Shaping a nanobody against a bacterial DUF2203 protein

A tryptophan in a loop is the landmark of this site on a bacterial DUF2203 family protein. An aspartate and a phenylalanine follow it, and the helices nearby mix greasy side chains with arginines.

The target sequence: MPRRHFTPKQANRTLPLVRRIAADILAAGDELRSLGETPPAESVQALRQRIRDLMDELESIGCSWRDWDFETGLVDFPARIDGRPVLLCWRSDEETITWYHTPEGGYAARRPIPADLL

The starting binder, a 120-residue nanobody: QVQLQESGGGLVQAGGSLRLSCAASGSTFNVLKMGWYRQAPGKQRELVAAISKFGVTKYANSVKGRFTISRDNAANTVYLQMNSLKPEDTAVYYCNVVLRRDRGGDDDYWGQGTQVTVSS

Predicted structure:
């Protein structure tokens, strides 16, 4: 696992759920940043656990959270294009999933998904 | 420039434990993420565990419940406690550190790797 691969159409159909989870992760990240200099350990741990649970929920859907600052939602979906393993790439300010990259190239090397696959 | 000093690898019997550590030094302000990847012969490098500067963790499914990642932000050091080790955990383990650049983007730094061998 993950053994699930998405087509671009399948990933876009899943996006409404993924978007809600991403919004919750970003809200929890905002709460972490808003804590004072010496926050109660229990409050920090609760927020950490909430983010971890939400990231695990993304994994159970078959995708992965990539933004470790928790400021910009960045989610990768495993896929194949031309028989090669790639990651479909969605940033939370984008309306749909239209980009992909190789695992090695990362976000900076993302390319448009061929239109006939959307 | 960041330098990574890994330690803690070695040979251990199945069911045993090892603790890896990796200290980052040099230009280490703004370390976003620290973690461990591993690579067995003939396989691709895979994530084992990662931890953010806020203490949020992620684990590969194969190690959940057995491995624990922790981080000392003041010392810029990441630890991997590996319990209930299996022969399948045999690999070279690489420390990974991710820094945020001033003008955007992230820089990845990698250790030289430390061998973990789990005998049956």
């Amino acid at each position: 696992m993950p053994r699930r691969h998405f087509t671009p159409k399948q990933a876009n159909r899943t996006l409404p759920l993924v978007r809600r989870i991403a919004a919750d992760i970003l809200a929890a990240g905002d709460e972490l940043r808003s804590l004072g200099e010496t926050p109660p350990a229990e409050s920090v741990q609760a927020l950490r656990q909430r983010i971890r649970d939400l990231m695990d929920e993304l994994e159970s859907i078959g995708c992965s959270w990539r933004d470790w600052d928790f400021e910009t939602g960045l989610v990768d979906f495993p896929a194949r294009i031309d028989g090669r393993p790639v990651l479909l790439c969605w940033r939370s300010d984008e309306e749909t999933i239209t980009w992909y990259h190789t695992p090695e190239g990362g976000y900076a090397a993302r390319r448009p998904i061929p239109a006939d696959l959307l | 420039q960041v330098q990574l000093q890994e330690s803690g690898g070695g040979l251990v019997q199945a069911g045993g434990s090892l603790r890896l550590s990796c200290a980052a030094s040099g230009s280490t302000f703004n370390v976003l993420k620290m973690g461990w990847y591993r690579q067995a012969p003939g396989k691709q490098r895979e994530l084992v565990a990662a931890i953010s500067k806020f203490g949020v963790t992620k684990y590969a499914n194969s190690v959940k419940g057995r491995f624990t990642i922790s981080r000392d932000n003041a010392a810029n050091t990441v630890y991997l406690q590996m319990n209930s080790l299996k022969p399948e955990d045999t690999a070279v383990y690489y420390c990974n550190v991710v820094l945020r650049r001033d003008r955007g983007g992230d820089d990845d730094y990698w250790g030289q790797g430390t061998q973990v061998t789990v005998s049956s």

Every structure and outcome here is a computed estimate, and nothing has been measured. Numbering runs sequentially along each chain, with no antibody scheme.

At the start, the nanobody's CDR2 region makes most of the contacts, meeting target Trp68, Asp69 and Phe70 as well as the helices. Each step alters the best design so far, called the parent, and only improvements are carried forward.

The K58M variant is predicted to engage the target about as strongly as the parent does. Binder Lys58 forms a salt bridge with target Glu59. Methionine trades that for packing against target Met55 and still touches Trp68. Two contacts elsewhere also lapse, so the new nonpolar packing may be offsetting several losses.

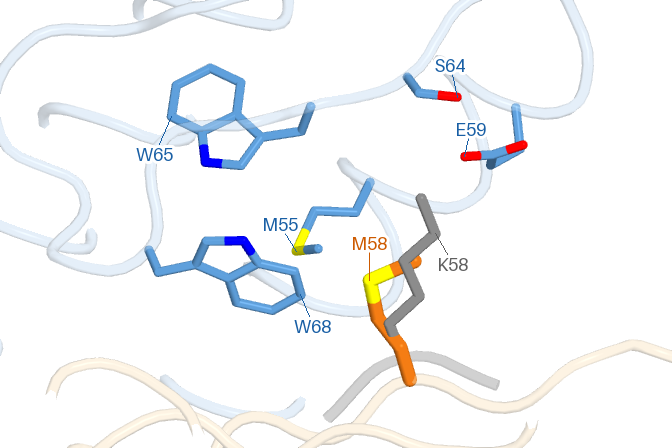
K58M near target Met55, Glu59 and Trp68, with the old side chain gray, the new one orange and target residues blue. Each close-up shows one of several predicted models, with close polar atoms joined by dashes; the text goes by what most predictions agree on, which may be fewer bonds.

Next, K33I with S52V versus the parent: they are expected to bind about the same. The pose shifts, yet both new side chains still rest on target Trp68, and Val52 also keeps the contact with target Phe70. Making this pair greasier brings no evident gain.

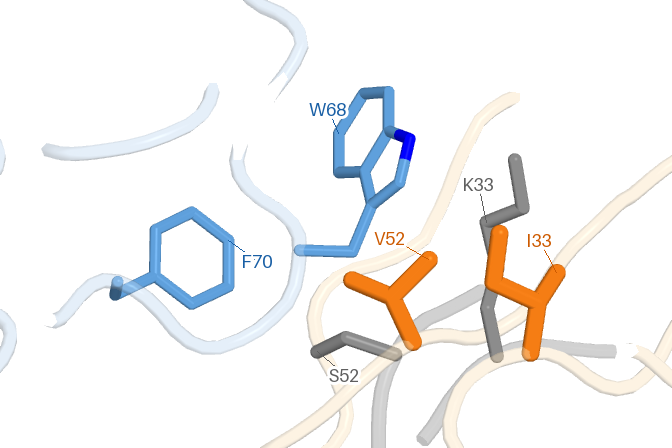
K33I and S52V beside target Trp68 and Phe70.

Once K33Y, K53D, G55S and R100N are made, the modelled interaction is badly undermined, and no reliable pose emerges. In the parent, binder Lys53 and Arg100 both pair with target Asp69. Removing both positive charges and adding a negative one is a plausible cause, though the four substitutions cannot be separated.

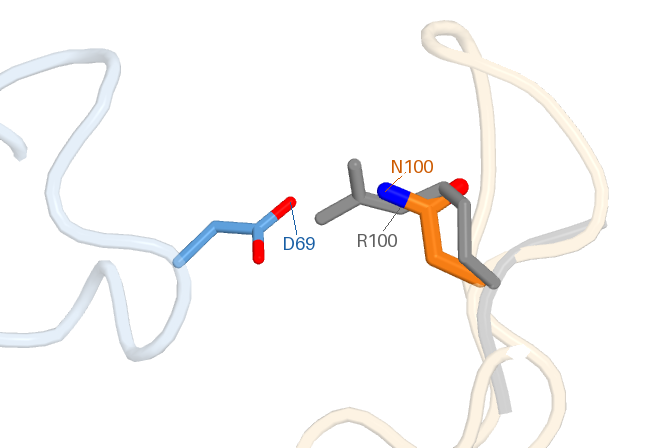
R100N near target Asp69, with the variant laid onto the parent's pose.

K53R in the binder is expected to leave affinity intact. Arginine forms the same salt bridge with target Asp69 that lysine does, so the two long, positive side chains look interchangeable here.

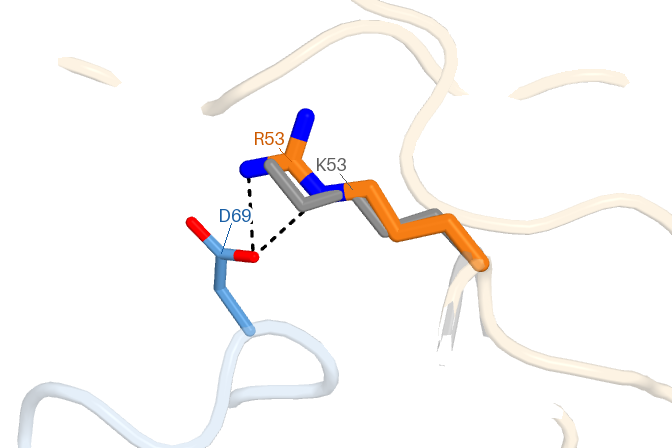
K53R beside target Asp69.

F54H, compared with the parent, produces roughly equivalent predicted binding. Binder Phe54 lies against target Leu32, Arg33 and Phe70. The smaller, more polar histidine retains only the Leu32 contact and the backbone hydrogen bond to target Arg48, suggesting that the phenyl ring is dispensable.

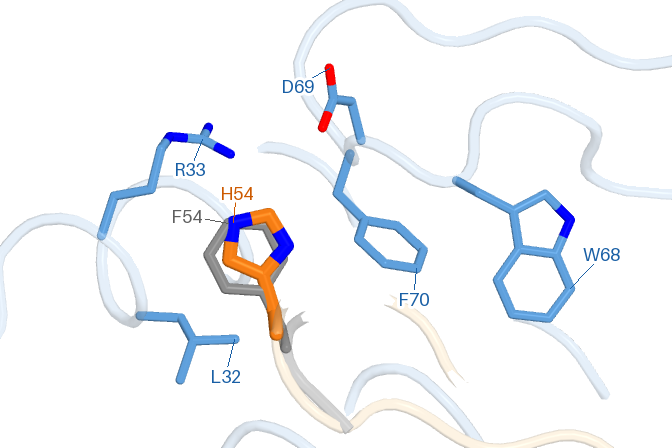
F54H among target Leu32, Arg33 and Phe70.

The variant with G55T and V56A is predicted to engage the target far less strongly than the parent, and cannot be placed with confidence. Binder Val56 nestles among target Arg48, Ile51 and Phe70, while Gly55 just grazes Arg48. Alanine may underfill that space, or threonine may strain a turn that suits glycine.

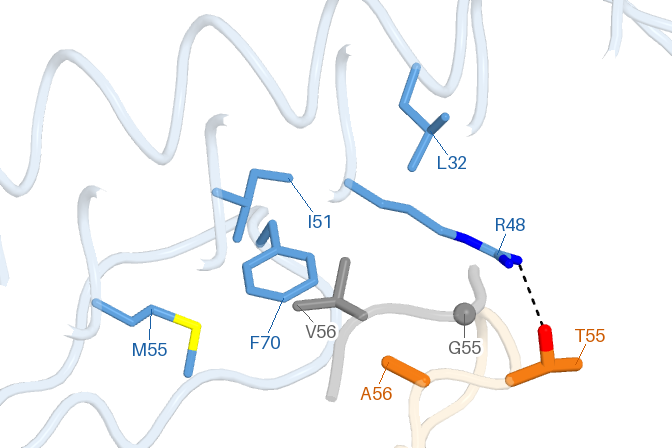
G55T and V56A near target Arg48, Ile51 and Phe70.

Now the L32K variant versus the parent: computed binding is much the same. This CDR1 position leans on target Asp69 with either side chain, and the lysine gains no salt bridge despite its complementary charge.

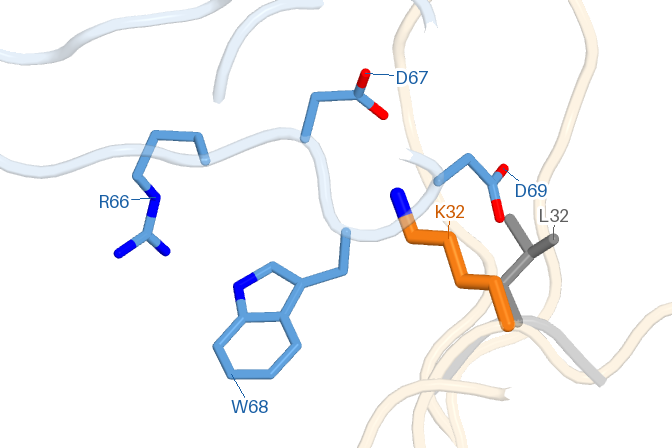
L32K beside the target loop from Arg66 to Asp69.

Once G55W is made, the predicted interaction is severely weakened, leaving no dependable pose. This time binder Gly55 changes alone. Since it hardly contacts target Arg48, its value probably lies in its small size or backbone freedom, both of which tryptophan takes away.

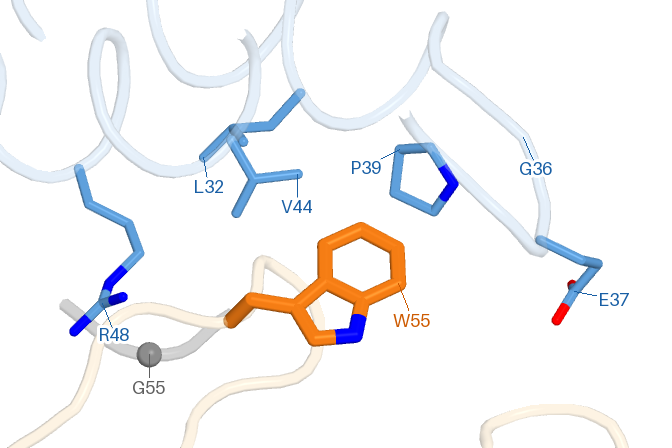
G55W near target Leu32, Val44 and Arg48.

I51P, S52V, F54Q and V56A in the binder are expected to lower affinity sharply, and the pose becomes uncertain. Three of these positions pack against target Phe70 in the parent, and proline could distort the strand leading into them. Val52 was tolerated earlier alongside K33I, so suspicion leans toward the other substitutions.

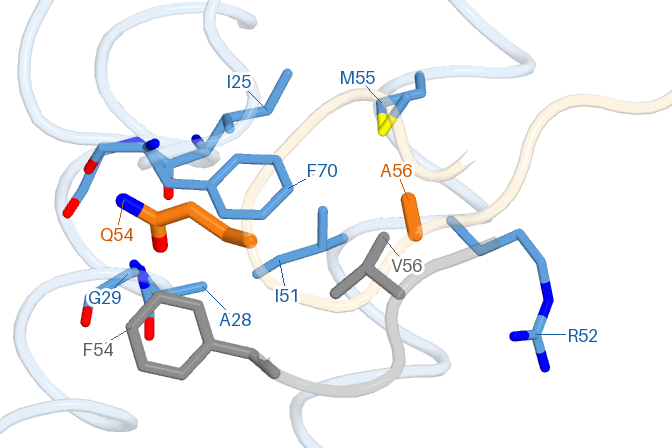
F54Q and V56A near target Ile51, Met55 and Phe70, overlaid on the parent's pose.

G105D, compared with the parent, produces tighter predicted binding, and this variant becomes the new parent. The CDR3 glycine has no lasting target contact, and the aspartate merely brushes target Ala108. The contacts do not explain the gain.

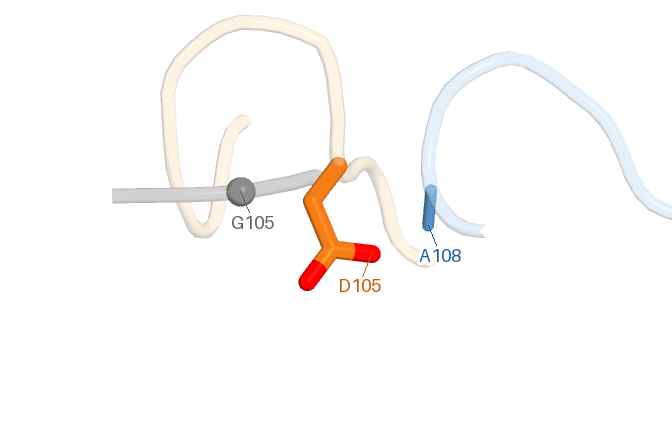
G105D near target Ala108.

The variant with F54L, K58Q, R103E and D108E is predicted to engage the target more strongly than the parent, so all four are kept. Binder Leu54 holds on to target Leu32 and Phe70 and the backbone bond to Arg48, but releases Arg33 and Asp69. Binder Gln58 stays on target Trp68 without the Glu59 salt bridge. Position 103 loses a hydrogen bond to target Thr72, and neither new glutamate makes steady contact. With contacts only lost, the source of the benefit is unclear.

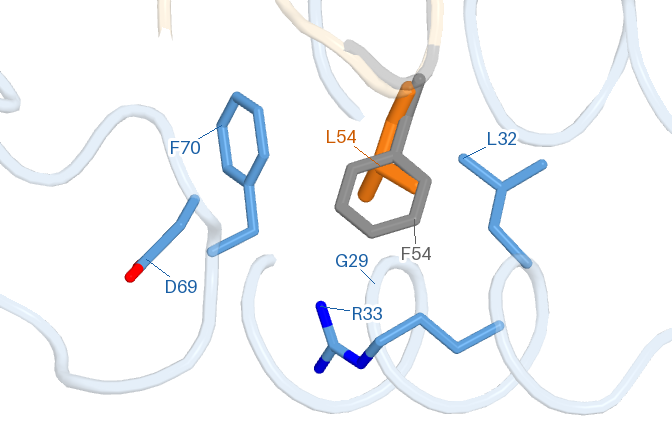
F54L among target Leu32, Arg33, Asp69 and Phe70.

So, K33R versus this parent: the variant is modelled to bind tighter, and it is carried forward. Both side chains lie against target Trp68, but arginine's flat, charged end may suit the aromatic ring better. Elsewhere, binder Thr57 gains a hydrogen bond to target Arg52 and binder Gln58 reaches target Met55, while binder Ser52 slips off the tryptophan.

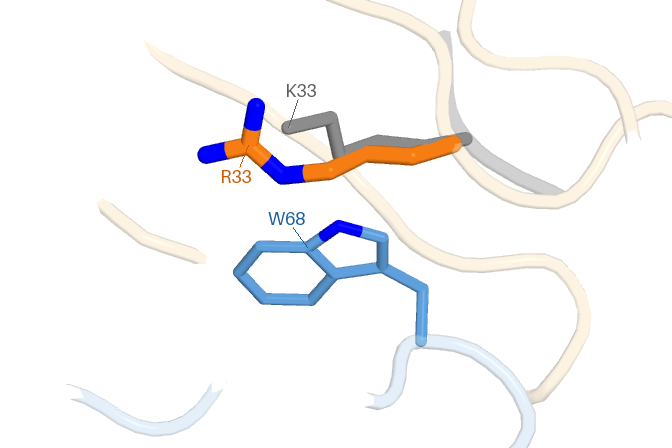
K33R beside target Trp68.

Once V56E and Q58F are made, the computed interaction is heavily undermined, with no trustworthy pose. Glutamate puts a charge where valine meets target Ile51 and Phe70, which is likely to be costly. The bulky phenylalanine, replacing a glutamine that rests on target Met55, may contribute too.

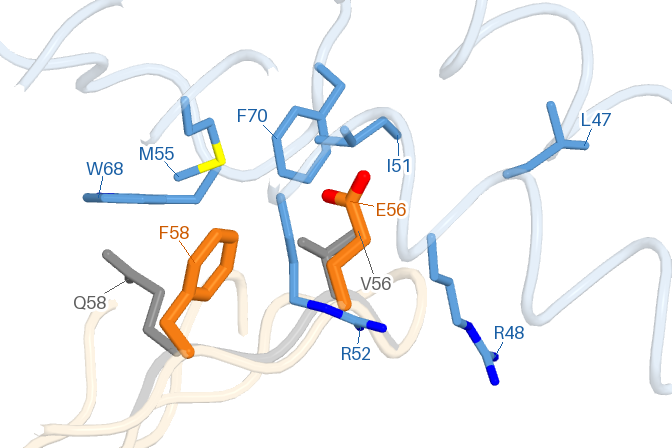
V56E and Q58F near target Ile51, Met55 and Phe70, laid onto the parent's pose.

V56M with T57D is expected to lower affinity greatly. Binder Met56 keeps valine's partners and adds target Arg52, with which binder Asp57 now forms a salt bridge. However, binder Ser52 loses target Phe70, and binder Gln58 loses target Met55. The pair may disturb the fit of its neighbours, a reminder that new contacts can come at a price.

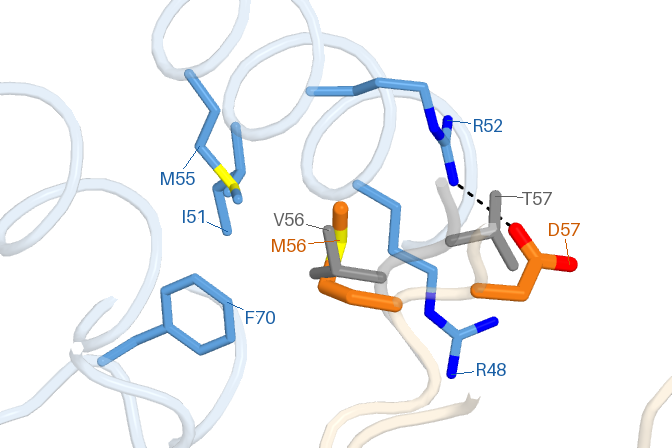
V56M and T57D among target Arg48, Ile51, Arg52 and Phe70.

Together, T57L, V98Q, D105R and D106E produce looser predicted binding than the parent. Binder Leu57 cannot make threonine's hydrogen bond to target Arg52, although binder Gln98 gains one to target Trp68. Positions 105 and 106 remain on the fringe. The lost bond or the reversed charge at 105 could matter, but neither is tested alone.

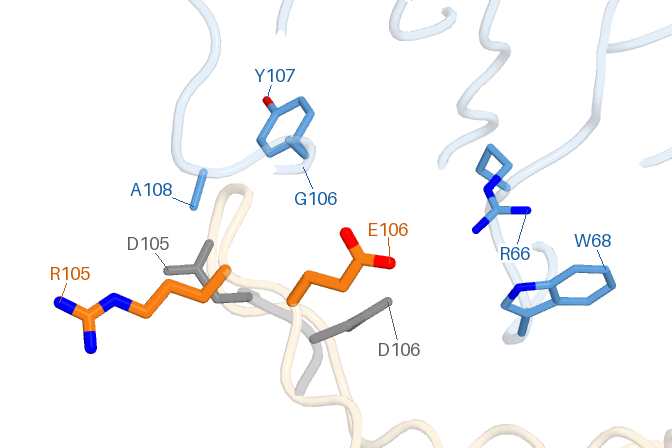
D105R and D106E near target Arg66, Trp68, Tyr107 and Ala108.

The variant with S52A and K53S is predicted to engage the target more strongly, and becomes the parent. By now binder Lys53 has no steady partner. Serine in its place packs against target Asp69 and hydrogen bonds to the Trp68 backbone, including a main chain to main chain bond. Binder Ala52 touches target Trp68 as well as Phe70. Binder Leu54 also reaches target Gly29, while Val56 lets go of target Arg48. The smaller pair may allow CDR2 to settle closer to the target loop.

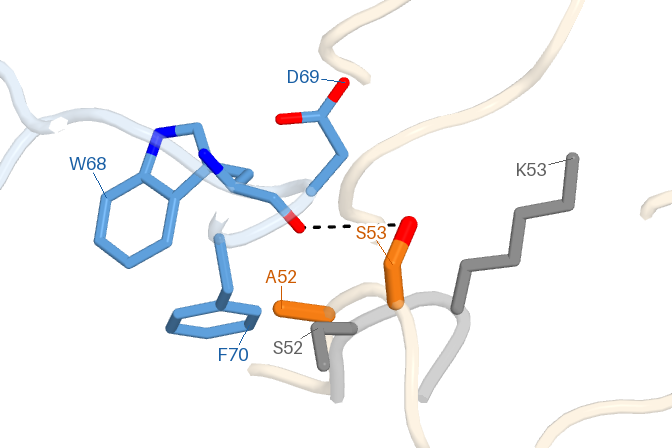
S52A and K53S beside target Trp68, Asp69 and Phe70.

Then D107N versus the parent: they should bind about equally, by prediction. Neither side chain at this CDR3 position stays in touch with the target, which fits the lack of effect.

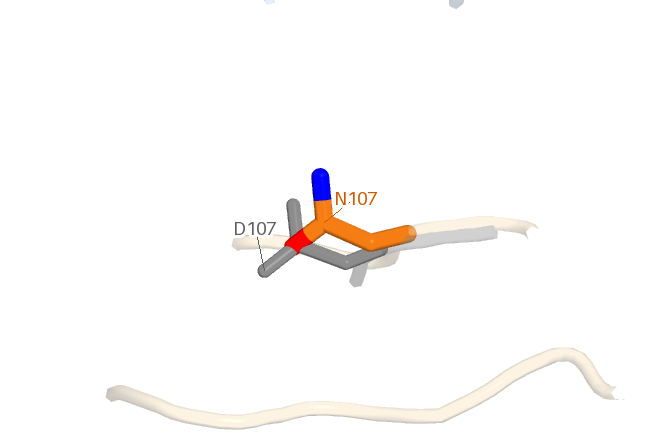
D107N, with no target residue close enough to draw.

Once R100K and D106A are made, the modelled interaction is preserved. Binder Lys100 keeps the salt bridge to target Asp69 and adds one to Glu71, while position 106 stays clear of the target. The extra bridge brings no apparent advantage, perhaps because water competes for surface charges.

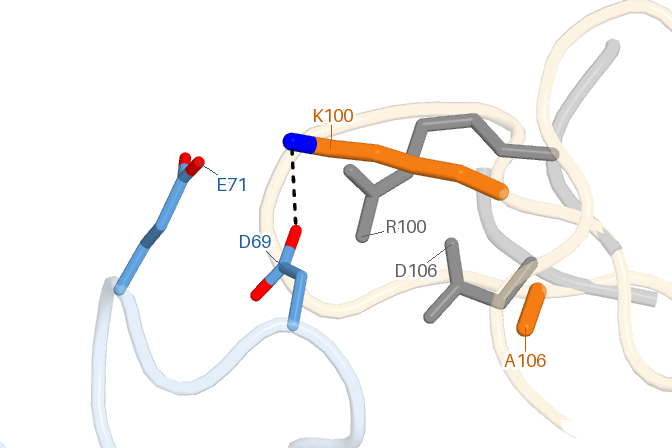
R100K and D106A, with target Asp69 and Glu71.

L32M, R33Y, L54R and R100K in the binder are expected to lower affinity steeply, and no convincing pose remains. L54R brings a charge to the nonpolar patch of target Gly29, Leu32 and Phe70, and R33Y takes the arginine off target Trp68. Either could be responsible, while Lys100, tolerated in the previous step, is a less likely cause.

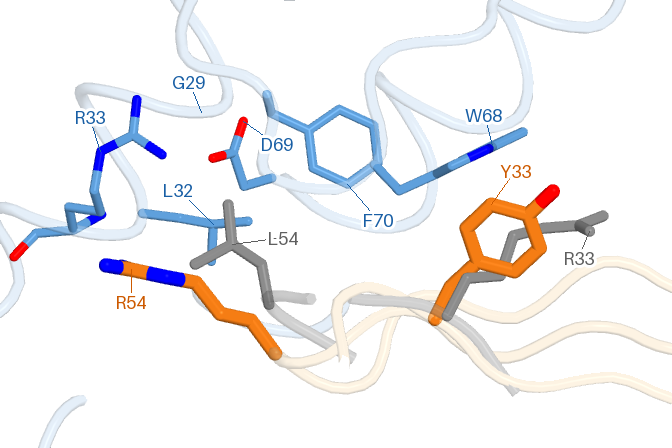
L54R and R33Y near target Leu32, Trp68 and Phe70, overlaid on the parent's pose.

The best design overall carries K33R, S52A, K53S, F54L, K58Q, R103E, G105D and D108E. It is predicted to bind far better than the start, with a confidently modelled interface.

Its sequence: QVQLQESGGGLVQAGGSLRLSCAASGSTFNVLRMGWYRQAPGKQRELVAAIASLGVTQYANSVKGRFTISRDNAANTVYLQMNSLKPEDTAVYYCNVVLRRDEGDDDEYWGQGTQVTVSS

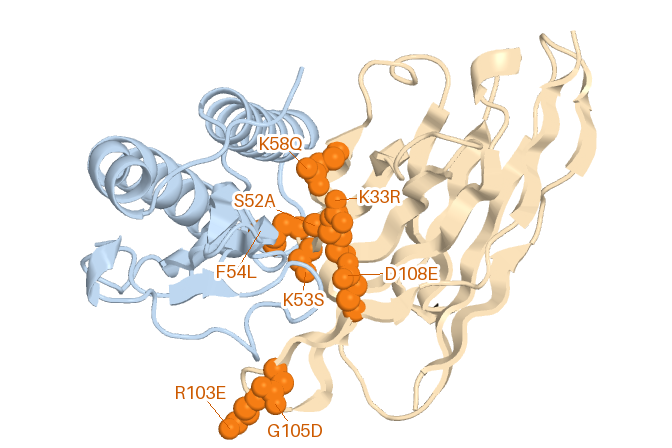
The final complex, with the target pale blue, the binder pale orange and side chains that differ from the start as orange spheres.

The predictions favor a binder that surrounds target Trp68, here with Arg33, Ala52, Gln58 and Val98. Arginine does better than lysine at binder position 33, and small residues at 52 and 53 are favored as a pair, with Ser53 bonding to the target's backbone. Toward the helices, the preferred binder has an uncharged side chain such as leucine at 54, glycine at 55, a compact valine at 56 against target Ile51 and Phe70, and threonine at 57 to meet target Arg52. Either arginine or lysine at binder position 100 serves to pair with target Asp69.

The clearest thing to avoid is bulk at binder position 55. Every variant that replaces Val56 or Thr57, or puts a charge at 54, also fares worse in prediction, though always in company with other substitutions. Extra salt bridges are no guarantee of improvement, and a close fit of CDR2 appears to count for more.